Designing a minibinder for a putative restriction endonuclease domain

A phenylalanine sits on a helix of the target, beside a run of strands with a backbone edge open to pairing. This site belongs to a putative restriction endonuclease domain-containing protein from the Terrabacteria group, and the design facing it is a 69-residue minibinder. Every structure and outcome here is computed, and none has been confirmed by experiment.

Target sequence: MSWGDRRPDISRSGDRRDRIRHPGDRRDRSMATQTAQQQLYSVEEYLELETRASERHEYSNGAIIPMAGGSPRHNRIKVNLIVALGVALQDTPYQVFDSDQRLWIRETRTFTYADVVVVREPIITADHDTTAITNPKLIVEVLSDSTGNDDRSQKFVTYRSLPSVQDYLLIEQNSVQVEQYMKQGDRHGLLAIHGDRHATIPLASIPVEMAIADLYHRL

Starting binder: MAKFDREGGKLLIAELKITDDKEDLRESLEFVKEVYEEVKRRFEESGEEFFRNILRVLERMRRILRRLI

Predicted starting complex, target first:
Amino acid sequence: MSWGDRRPDISRSGDRRDRIRHPGDRRDRSMATQTAQQQLYSVEEYLELETRASERHEYSNGAIIPMAGGSPRHNRIKVNLIVALGVALQDTPYQVFDSDQRLWIRETRTFTYADVVVVREPIITADHDTTAITNPKLIVEVLSDSTGNDDRSQKFVTYRSLPSVQDYLLIEQNSVQVEQYMKQGDRHGLLAIHGDRHATIPLASIPVEMAIADLYHRL
Amino acid sequence: MAKFDREGGKLLIAELKITDDKEDLRESLEFVKEVYEEVKRRFEESGEEFFRNILRVLERMRRILRRLI
């Protein structure tokens, strides 16, 4: 009997105890350079490994990258946002997804899991992975203490390459700050940096004005 | 094209051209450098953490633009 999911190309194995094998040894930061970690994986290899993995991994053009967990504060901001969006978008064609939802970005050959994603119906999945969404309108990341500058720069480039993305938000966990990248037409975008707890953020991607205080509720 | 909220709110808005066109990217890089110097001046005058955080965002944006050029 199938997993109750009628997708013909995907079935769960039902066993999550297998661990994804990480290429190379990460015991030494100097060994994490290009010369120290040489093994690359195909998309098909990543998907097979990720299906059996007990923890999430990102994929970037052959590299498999483990994901760190979030702090309690990071997770509370994420929950506050999901609640606010779920209420605001009720009975609309916009659907809210949490960080277990995989995205596929063809332009950078990337599989990733953003903290919060909003998609306008219909949801379009990848040809080679029907569990990965390809058409998000809004992507939100809640910044962690472990997020490096190179990772933030790469994520900006990756998410901007998606034609569907109209807003990309970066939310600071340790201060009231929301960084917003908003597409305007073909050639322009706005960078807005919001630091006022009492302000709202107008979004171009979805029919919501987001209250900054709601993100940081009881924090 | 950069605006700061003069009525007491903490807000920066900057219009950027981040495209496949190298000339657009160079224009945006020069603009980000100009905004950086203005924000640095405001931070030096006020000491407010908001401006320090903007400087970090602008440093990241300069790095992105240089890589794309």

At the start, the binder's second strand pairs with the target through backbone hydrogen bonds from L12, A14 and L16 to target I193, L191 and G189. The following loop sets binder I18 against target F156, the phenylalanine above, while the binder's second helix lies across the target's strands and helix. In the trials, residues numbered up to 69 are the binder's, and higher numbers are the target's.

1. Problem: Binder K10 rests on target G195 and shares a backbone hydrogen bond with it, while I18 lies against F156 and R160. Is a gain, a loss or no change predicted from K10R with I18K? Solution: A large loss. The mutant has no reliable placement on the target, so its contacts cannot be read. A positive lysine near target R160 is a plausible cause, though the two substitutions are not separated.

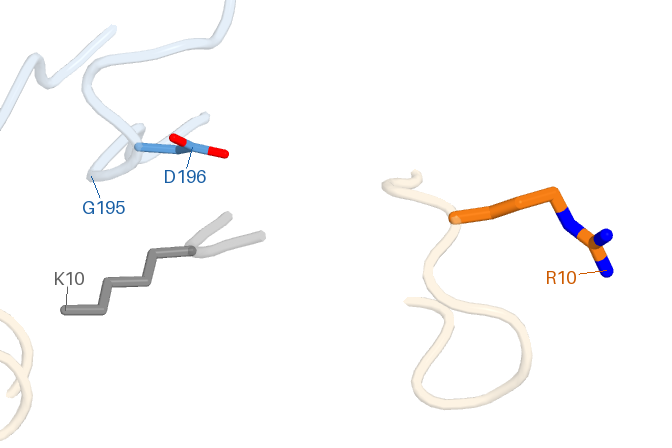
K10R, with the mutant laid onto the earlier design's pose, shows the old side chain in gray, the new one in orange and target G195 and D196 in blue. Dashes in these pictures mark polar contacts in a single prediction; some don't hold up in repeat predictions, and the text doesn't count them.

2. Problem: N53, in the binder's second helix, touches and hydrogen-bonds to target Q177. Does N53G make this a better binder in the prediction? Solution: Yes, it does, and G53 is carried forward. Glycine hardly reaches Q177, but L16 now meets target L191, and I18 takes over from M61 against Y181. Removing the side chain may let the binder settle more favorably, even at the price of a hydrogen bond.

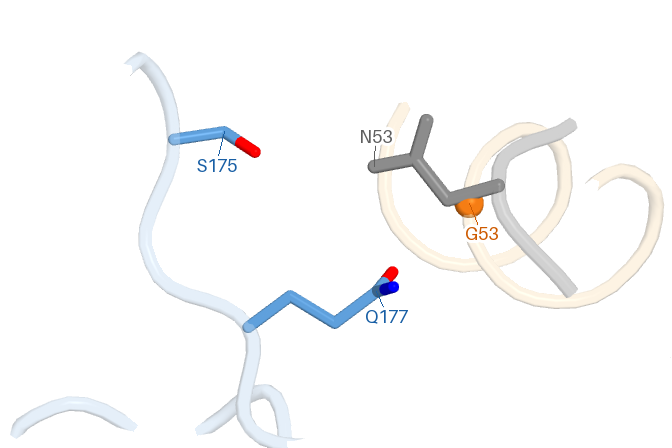
N53G is shown beside target S175 and Q177.

3. Problem: Binder A14 pairs with the backbone of target L191, and I18 touches F156, R160 and Y181. How is predicted binding affected by A14Y with I18P? Solution: Negatively, by a wide margin. Y14 loses the backbone pairing. P18 keeps a backbone bond to R160 but leaves the two aromatic rings for H188. Either disturbed strand pairing or lost hydrophobic contact could be responsible.

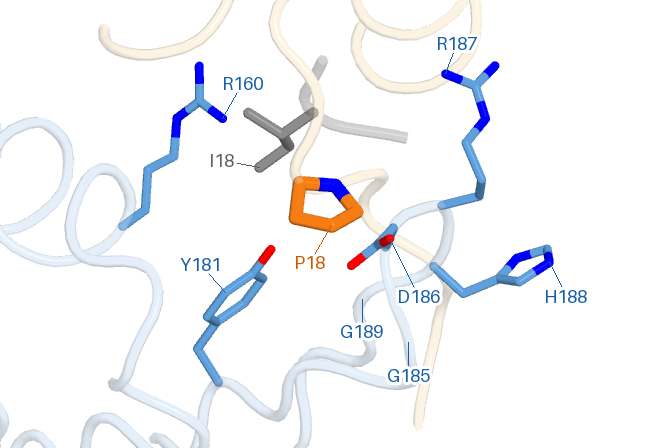
I18P is shown with target R160, Y181 and the stretch from G185 to G189.

4. Problem: A14 pairs with target L191, and D24, in the binder's first helix, forms a salt bridge with R187. Is A14D with D24M expected to impair binding? Solution: Yes, predicted binding is impaired. Both interactions disappear, and the backbone bonds near the strand's start rearrange. Aspartate is a poor strand former and methionine cannot make a salt bridge, so both may contribute.

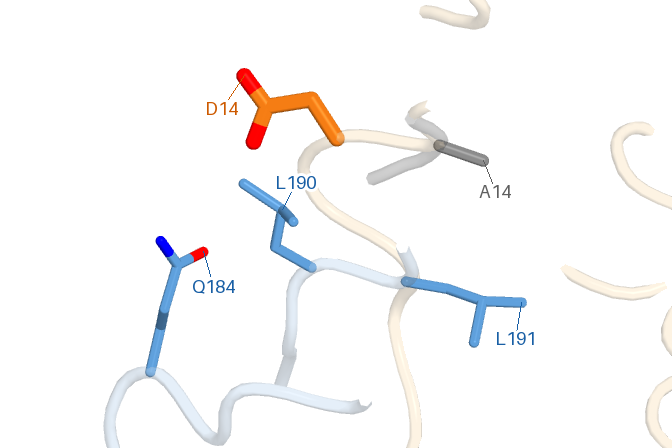
A14D is shown near target Q184, L190 and L191.

5. Problem: Binder E15 touches target H188 and L190, and I18 touches F156, R160 and Y181. R60 forms a salt bridge with E179 but lies near the like-charged R152, and I64 rests on S153 and F156. True or false: E15D, I18L, R60Y and I64D together would cost some predicted binding. Solution: False; it is retained, though the mutant is not kept. The binder shifts. D15 makes a backbone bond with G189, L18 holds F156 and Y181, Y60 meets N149 and R152, and D64 bonds to the backbone of S153. New bonds and relief of charge repulsion may offset the lost contacts.

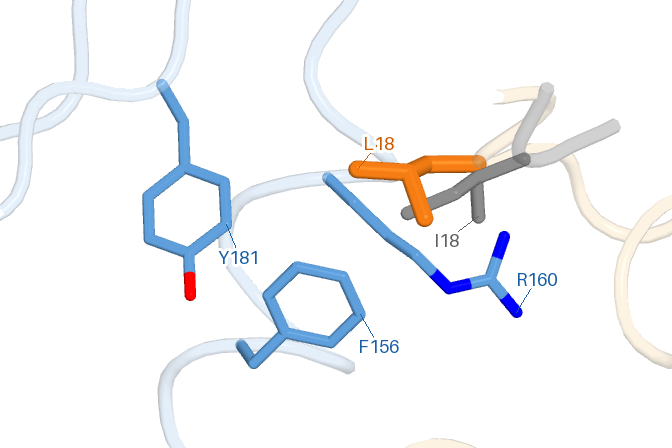
I18L is shown with target F156, R160 and Y181.

6. Problem: Binder L12 pairs with target I193, E15 hydrogen-bonds to H188, L16 pairs with G189 and touches L191, and L68 grazes V157. Is the mutant with L12V, E15R, L16D and L68M predicted to bind less well than the best design so far? Solution: Yes, far less well. No trustworthy arrangement of the complex emerges. Placing a charged aspartate where leucine lay against L191 is a reasonable suspect, but four simultaneous substitutions leave the cause open.

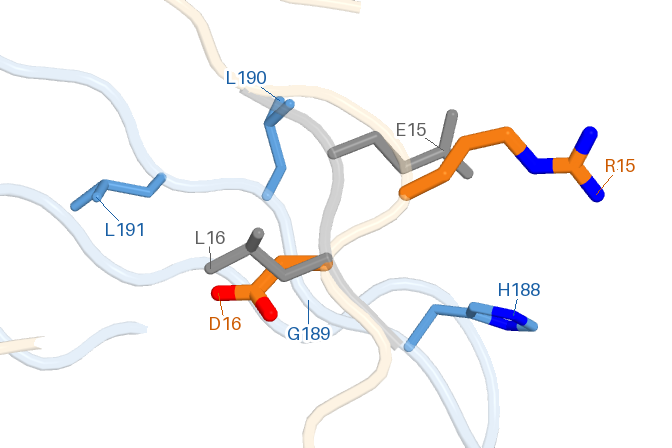
L16D and E15R are shown with target H188, G189, L190 and L191.

7. Problem: Binder A14 pairs with target L191, F50 covers I193 and G195, R56 just reaches E172, and I64 touches S153 and F156. Is the prediction a gain, a loss or no change from A14L, F50L, R56Q and I64F? Solution: A large loss. L14 keeps its pairing and adds contact with L191, but neither L50 nor Q56 holds on to the target. F64 trades F156 for Q154 and V157. Lost hydrophobic cover at positions 50 and 64 may be the cause.

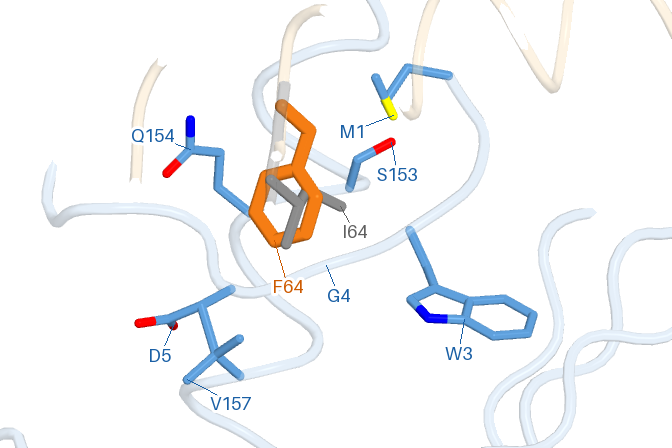
I64F is shown with nearby target residues, including S153, Q154 and V157.

8. Problem: Binder A14 pairs with target L191, while E15 hydrogen-bonds to H188 and touches L190. Does A14L with E15R make a better predicted binder? Solution: Yes, it does, and both substitutions are carried forward. The new residues keep those contacts, and binder I13 gains one with A192. That small change explains little, though leucine and arginine may suit the strand better than the residues they replace. Neither can take the credit alone.

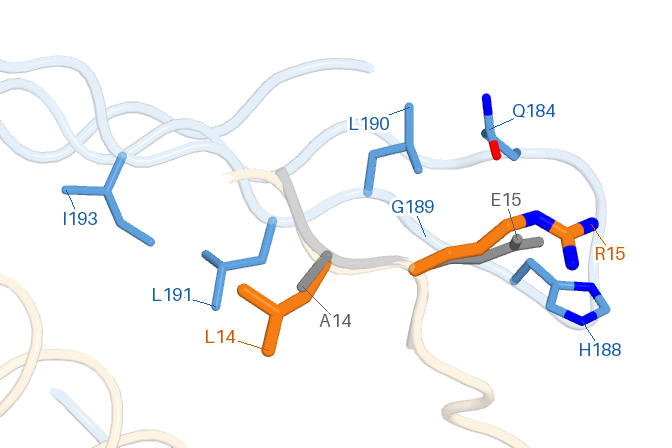
E15R and A14L are shown with target Q184, H188, L190 and L191.

9. Problem: Binder I18 touches target F156, R160 and Y181, and its backbone bonds to R160 and now R187. Does I18W impair modelled binding? Solution: No; it is left intact, and with no gain, I18 stays. Tryptophan keeps both bonds and still touches F156 and R160, though it gives up Y181 and L16 slips off L191. The loop apparently has room for a larger hydrophobic side chain.

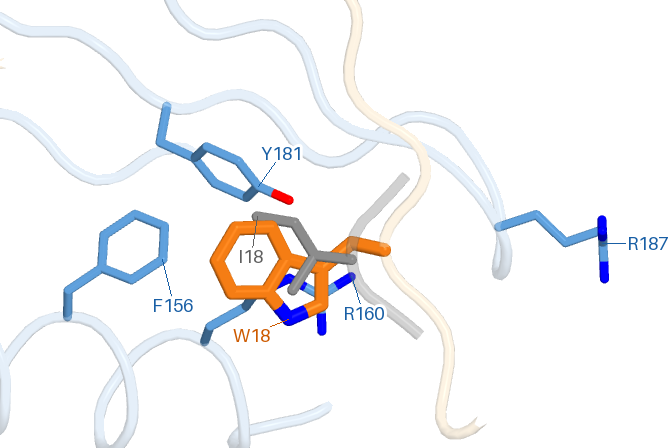
I18W is shown with target F156, R160, Y181 and R187.

10. Problem: Binder L16 pairs with the backbone of target G189 and leans on L191. True or false: L16A would cost the binder some predicted binding. Solution: True, and much is lost. The backbone bond survives, but alanine falls short of L191, and a new contact between L14 and L191 does not make up for it. This single substitution suggests that the leucine's hydrophobic bulk matters in its own right.

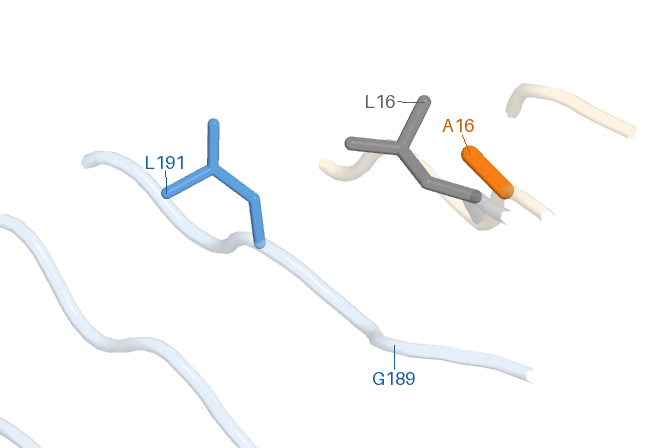
L16A is shown opposite target G189 and L191.

11. Problem: Binder L16, with the same contacts to target G189 and L191, now gives way to a longer side chain. Is the L16R mutant expected to bind less well than the best design so far? Solution: Yes, far less well. Arginine keeps the backbone bond but also misses L191, and I18 loses F156. Length is apparently no substitute for a nonpolar side chain that fits.

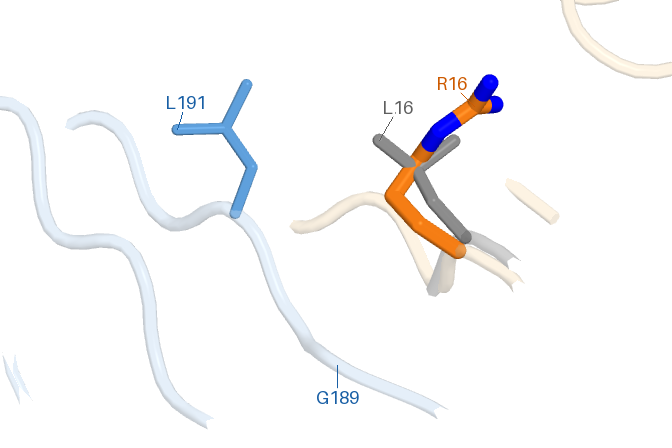
L16R is shown opposite target G189 and L191.

12. Problem: Binder I13 touches target L190 and A192, T19 touches R187, M61 touches F156, and R67 hydrogen-bonds to Q154. How is computed binding affected by I13T, T19S, M61W and R67I? Solution: Positively, and all four are carried forward. T13 keeps A192, S19 keeps R187, and I67 lies on S153 and V157, while R15 moves its hydrogen bond from H188 to Q184. W61 spans F156, Y181 and L191 and hydrogen-bonds to E179. Tryptophan's broad ring and NH group plausibly suit a hydrophobic patch with an acidic rim, although its share of the gain is not isolated.

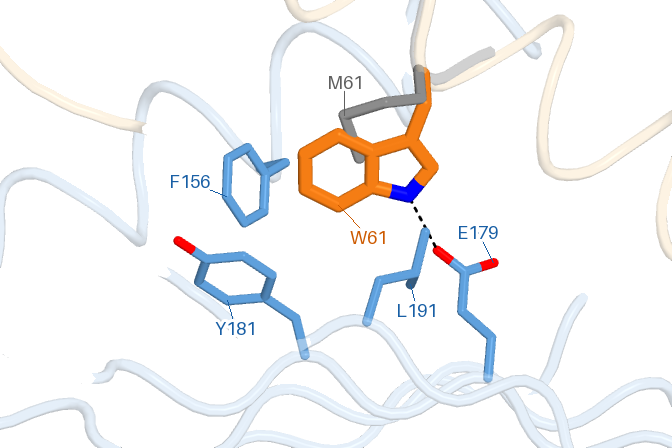
M61W is shown with target F156, E179, Y181 and L191.

13. Problem: Binder T13 touches target A192, and I64 rests on S153 and F156. Is a gain, a loss or no change expected from T13V with I64V? Solution: No change, so neither is kept. V13 only brushes the target strand, V64 holds both of its partners, and R15 regains L190. A slightly smaller branched side chain seems sufficient at position 64.

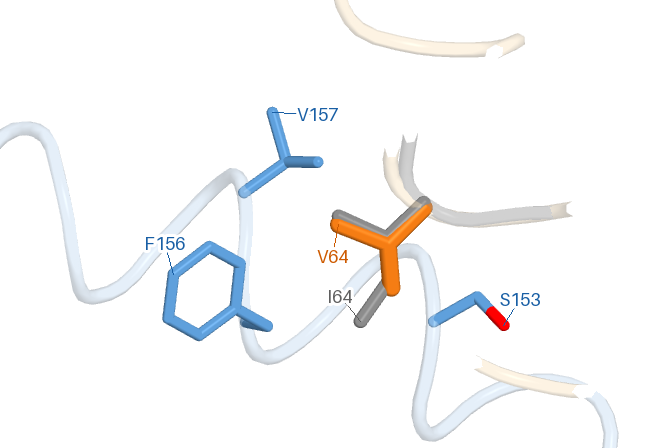
I64V is shown with target S153, F156 and V157.

14. Problem: Binder I54 sits against target I193, and L68 against V157. Does I54A with L68M make a better binder in the prediction? Solution: No, it is about the same, and the best design so far stands. A54 largely lets go of I193, and M68 moves to R160. Meanwhile, L14 and V57 gain contact with L191, and R56 forms a salt bridge with E172, which may compensate.

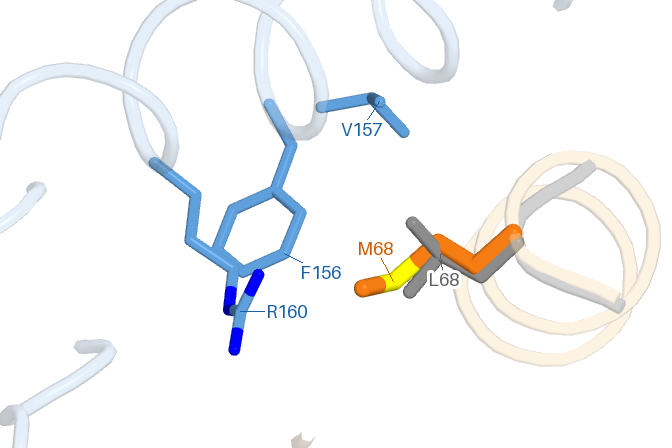
L68M is shown with target F156, V157 and R160.

15. Problem: Binder I67 lies on target S153 and V157. Does I67R, which restores the starting residue, impair predicted binding? Solution: No; it is left intact, and I67 stays. Arginine keeps both contacts and adds a salt bridge with D150 and hydrogen bonds to Q154 and the D150 backbone. Such polar bonds may only repay the cost of shedding water. The result also suggests that R67I contributed little to the gain in mutant 12.

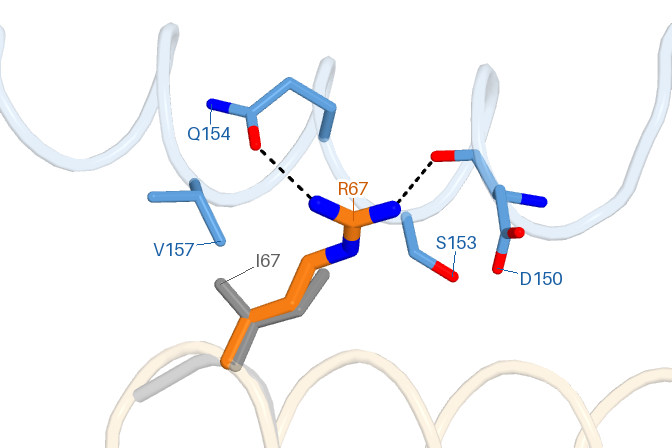
I67R is shown with target D150, S153, Q154 and V157.

16. Problem: Binder K10 touches target G195 and D196, R62 has no lasting partner on the target, I64 touches S153 and F156, and I67 touches S153 and V157. True or false: K10R, R62A, I64V and I67L would cost some modelled binding. Solution: False; it is retained, but none is adopted. The contacts are unchanged, as might be expected of three conservative swaps and one outside the interface. Tolerance of K10R here points toward I18K as the trouble in mutant 1.

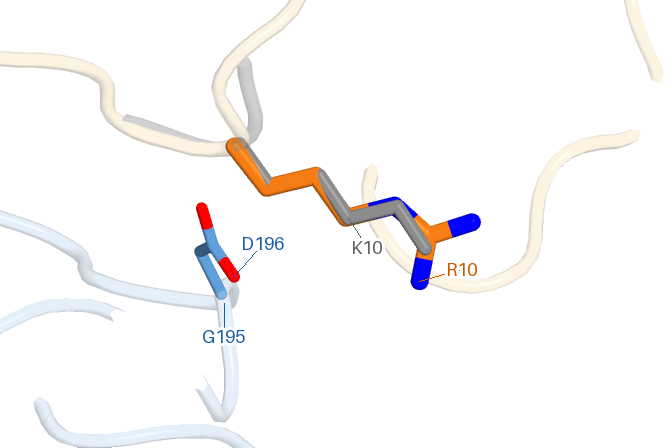
K10R is shown beside target G195 and D196.

17. Problem: Binder R63 touches target N149 and forms a salt bridge with D150, while L68 touches V157. Is the mutant with R63N and L68M predicted to bind less well than the best design so far? Solution: No, just as well, and the design stays as it is. N63 loses the salt bridge and only skims the target, and M68 again meets R160. The bridge seems dispensable, perhaps because water can satisfy both charges.

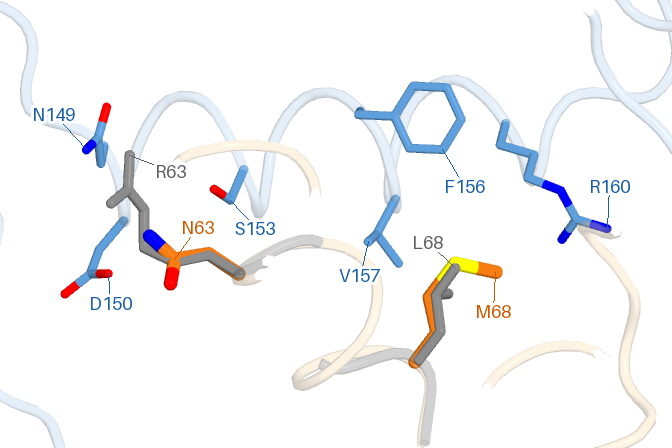
R63N and L68M are shown with target N149, D150, V157 and R160.

18. Problem: Binder I18 now touches target R160 and Y181 and shares a backbone bond with R187, while E59 makes no consistent contact. How is predicted binding affected by I18V with E59A? Solution: It isn't, really, and neither is kept. V18 reproduces the isoleucine's contacts, and A59 stays clear of the target. Valine probably preserves enough of the same branched, nonpolar shape.

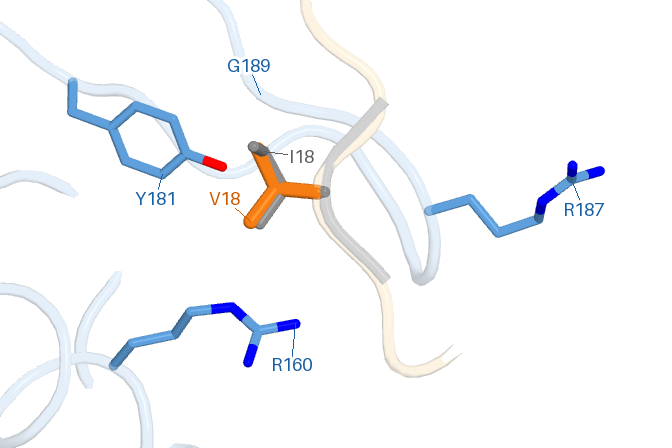
I18V is shown with target R160, Y181, R187 and G189.

The best design overall is mutant 12, which carries I13T, A14L, E15R, T19S, N53G, M61W and R67I. It is predicted to bind far better than the starting design, and its interface is modelled with confidence.

Final binder: MAKFDREGGKLLTLRLKISDDKEDLRESLEFVKEVYEEVKRRFEESGEEFFRGILRVLERWRRILRILI

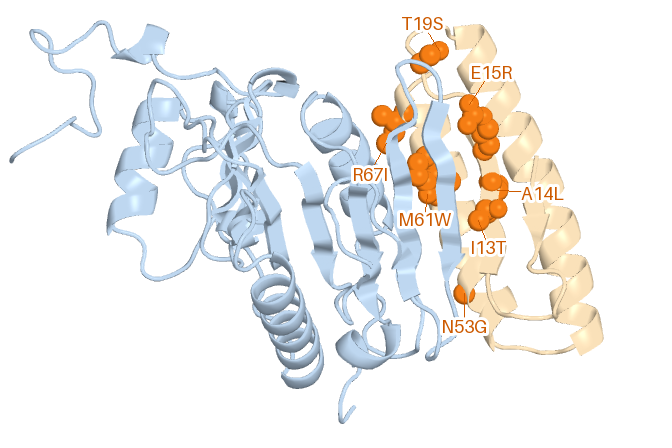
The whole final complex is shown with the target in pale blue, the binder in pale orange and the side chains that differ from the start as orange spheres.

The predictions favor a binder strand that pairs through positions 12, 14 and 16 with target I193, L191 and G189. The clearest side-chain requirement is leucine at binder position 16, against L191, since alanine and arginine each cause a large predicted loss. L14 and R15 are favored together, whereas mutants with tyrosine or aspartate at 14 lose the pairing there and fare worse. Position 18, near target F156, R160 and Y181, accepts hydrophobic residues from valine to tryptophan. Lysine and proline appear there only in much poorer mutants and are best avoided.

On the binder's second helix, the predictions prefer glycine to asparagine at 53 and probably favor tryptophan at 61, where it reaches target F156, Y181, L191 and E179. Keeping F50 over I193 and a modest side chain at 64 is prudent, though the evidence comes from combined substitutions. Positions 54, 59, 62, 63, 67 and 68 tolerate the changes tried. Overall, the predictions favor intact strand pairing and well-fitted hydrophobic contacts over additional salt bridges at the rim.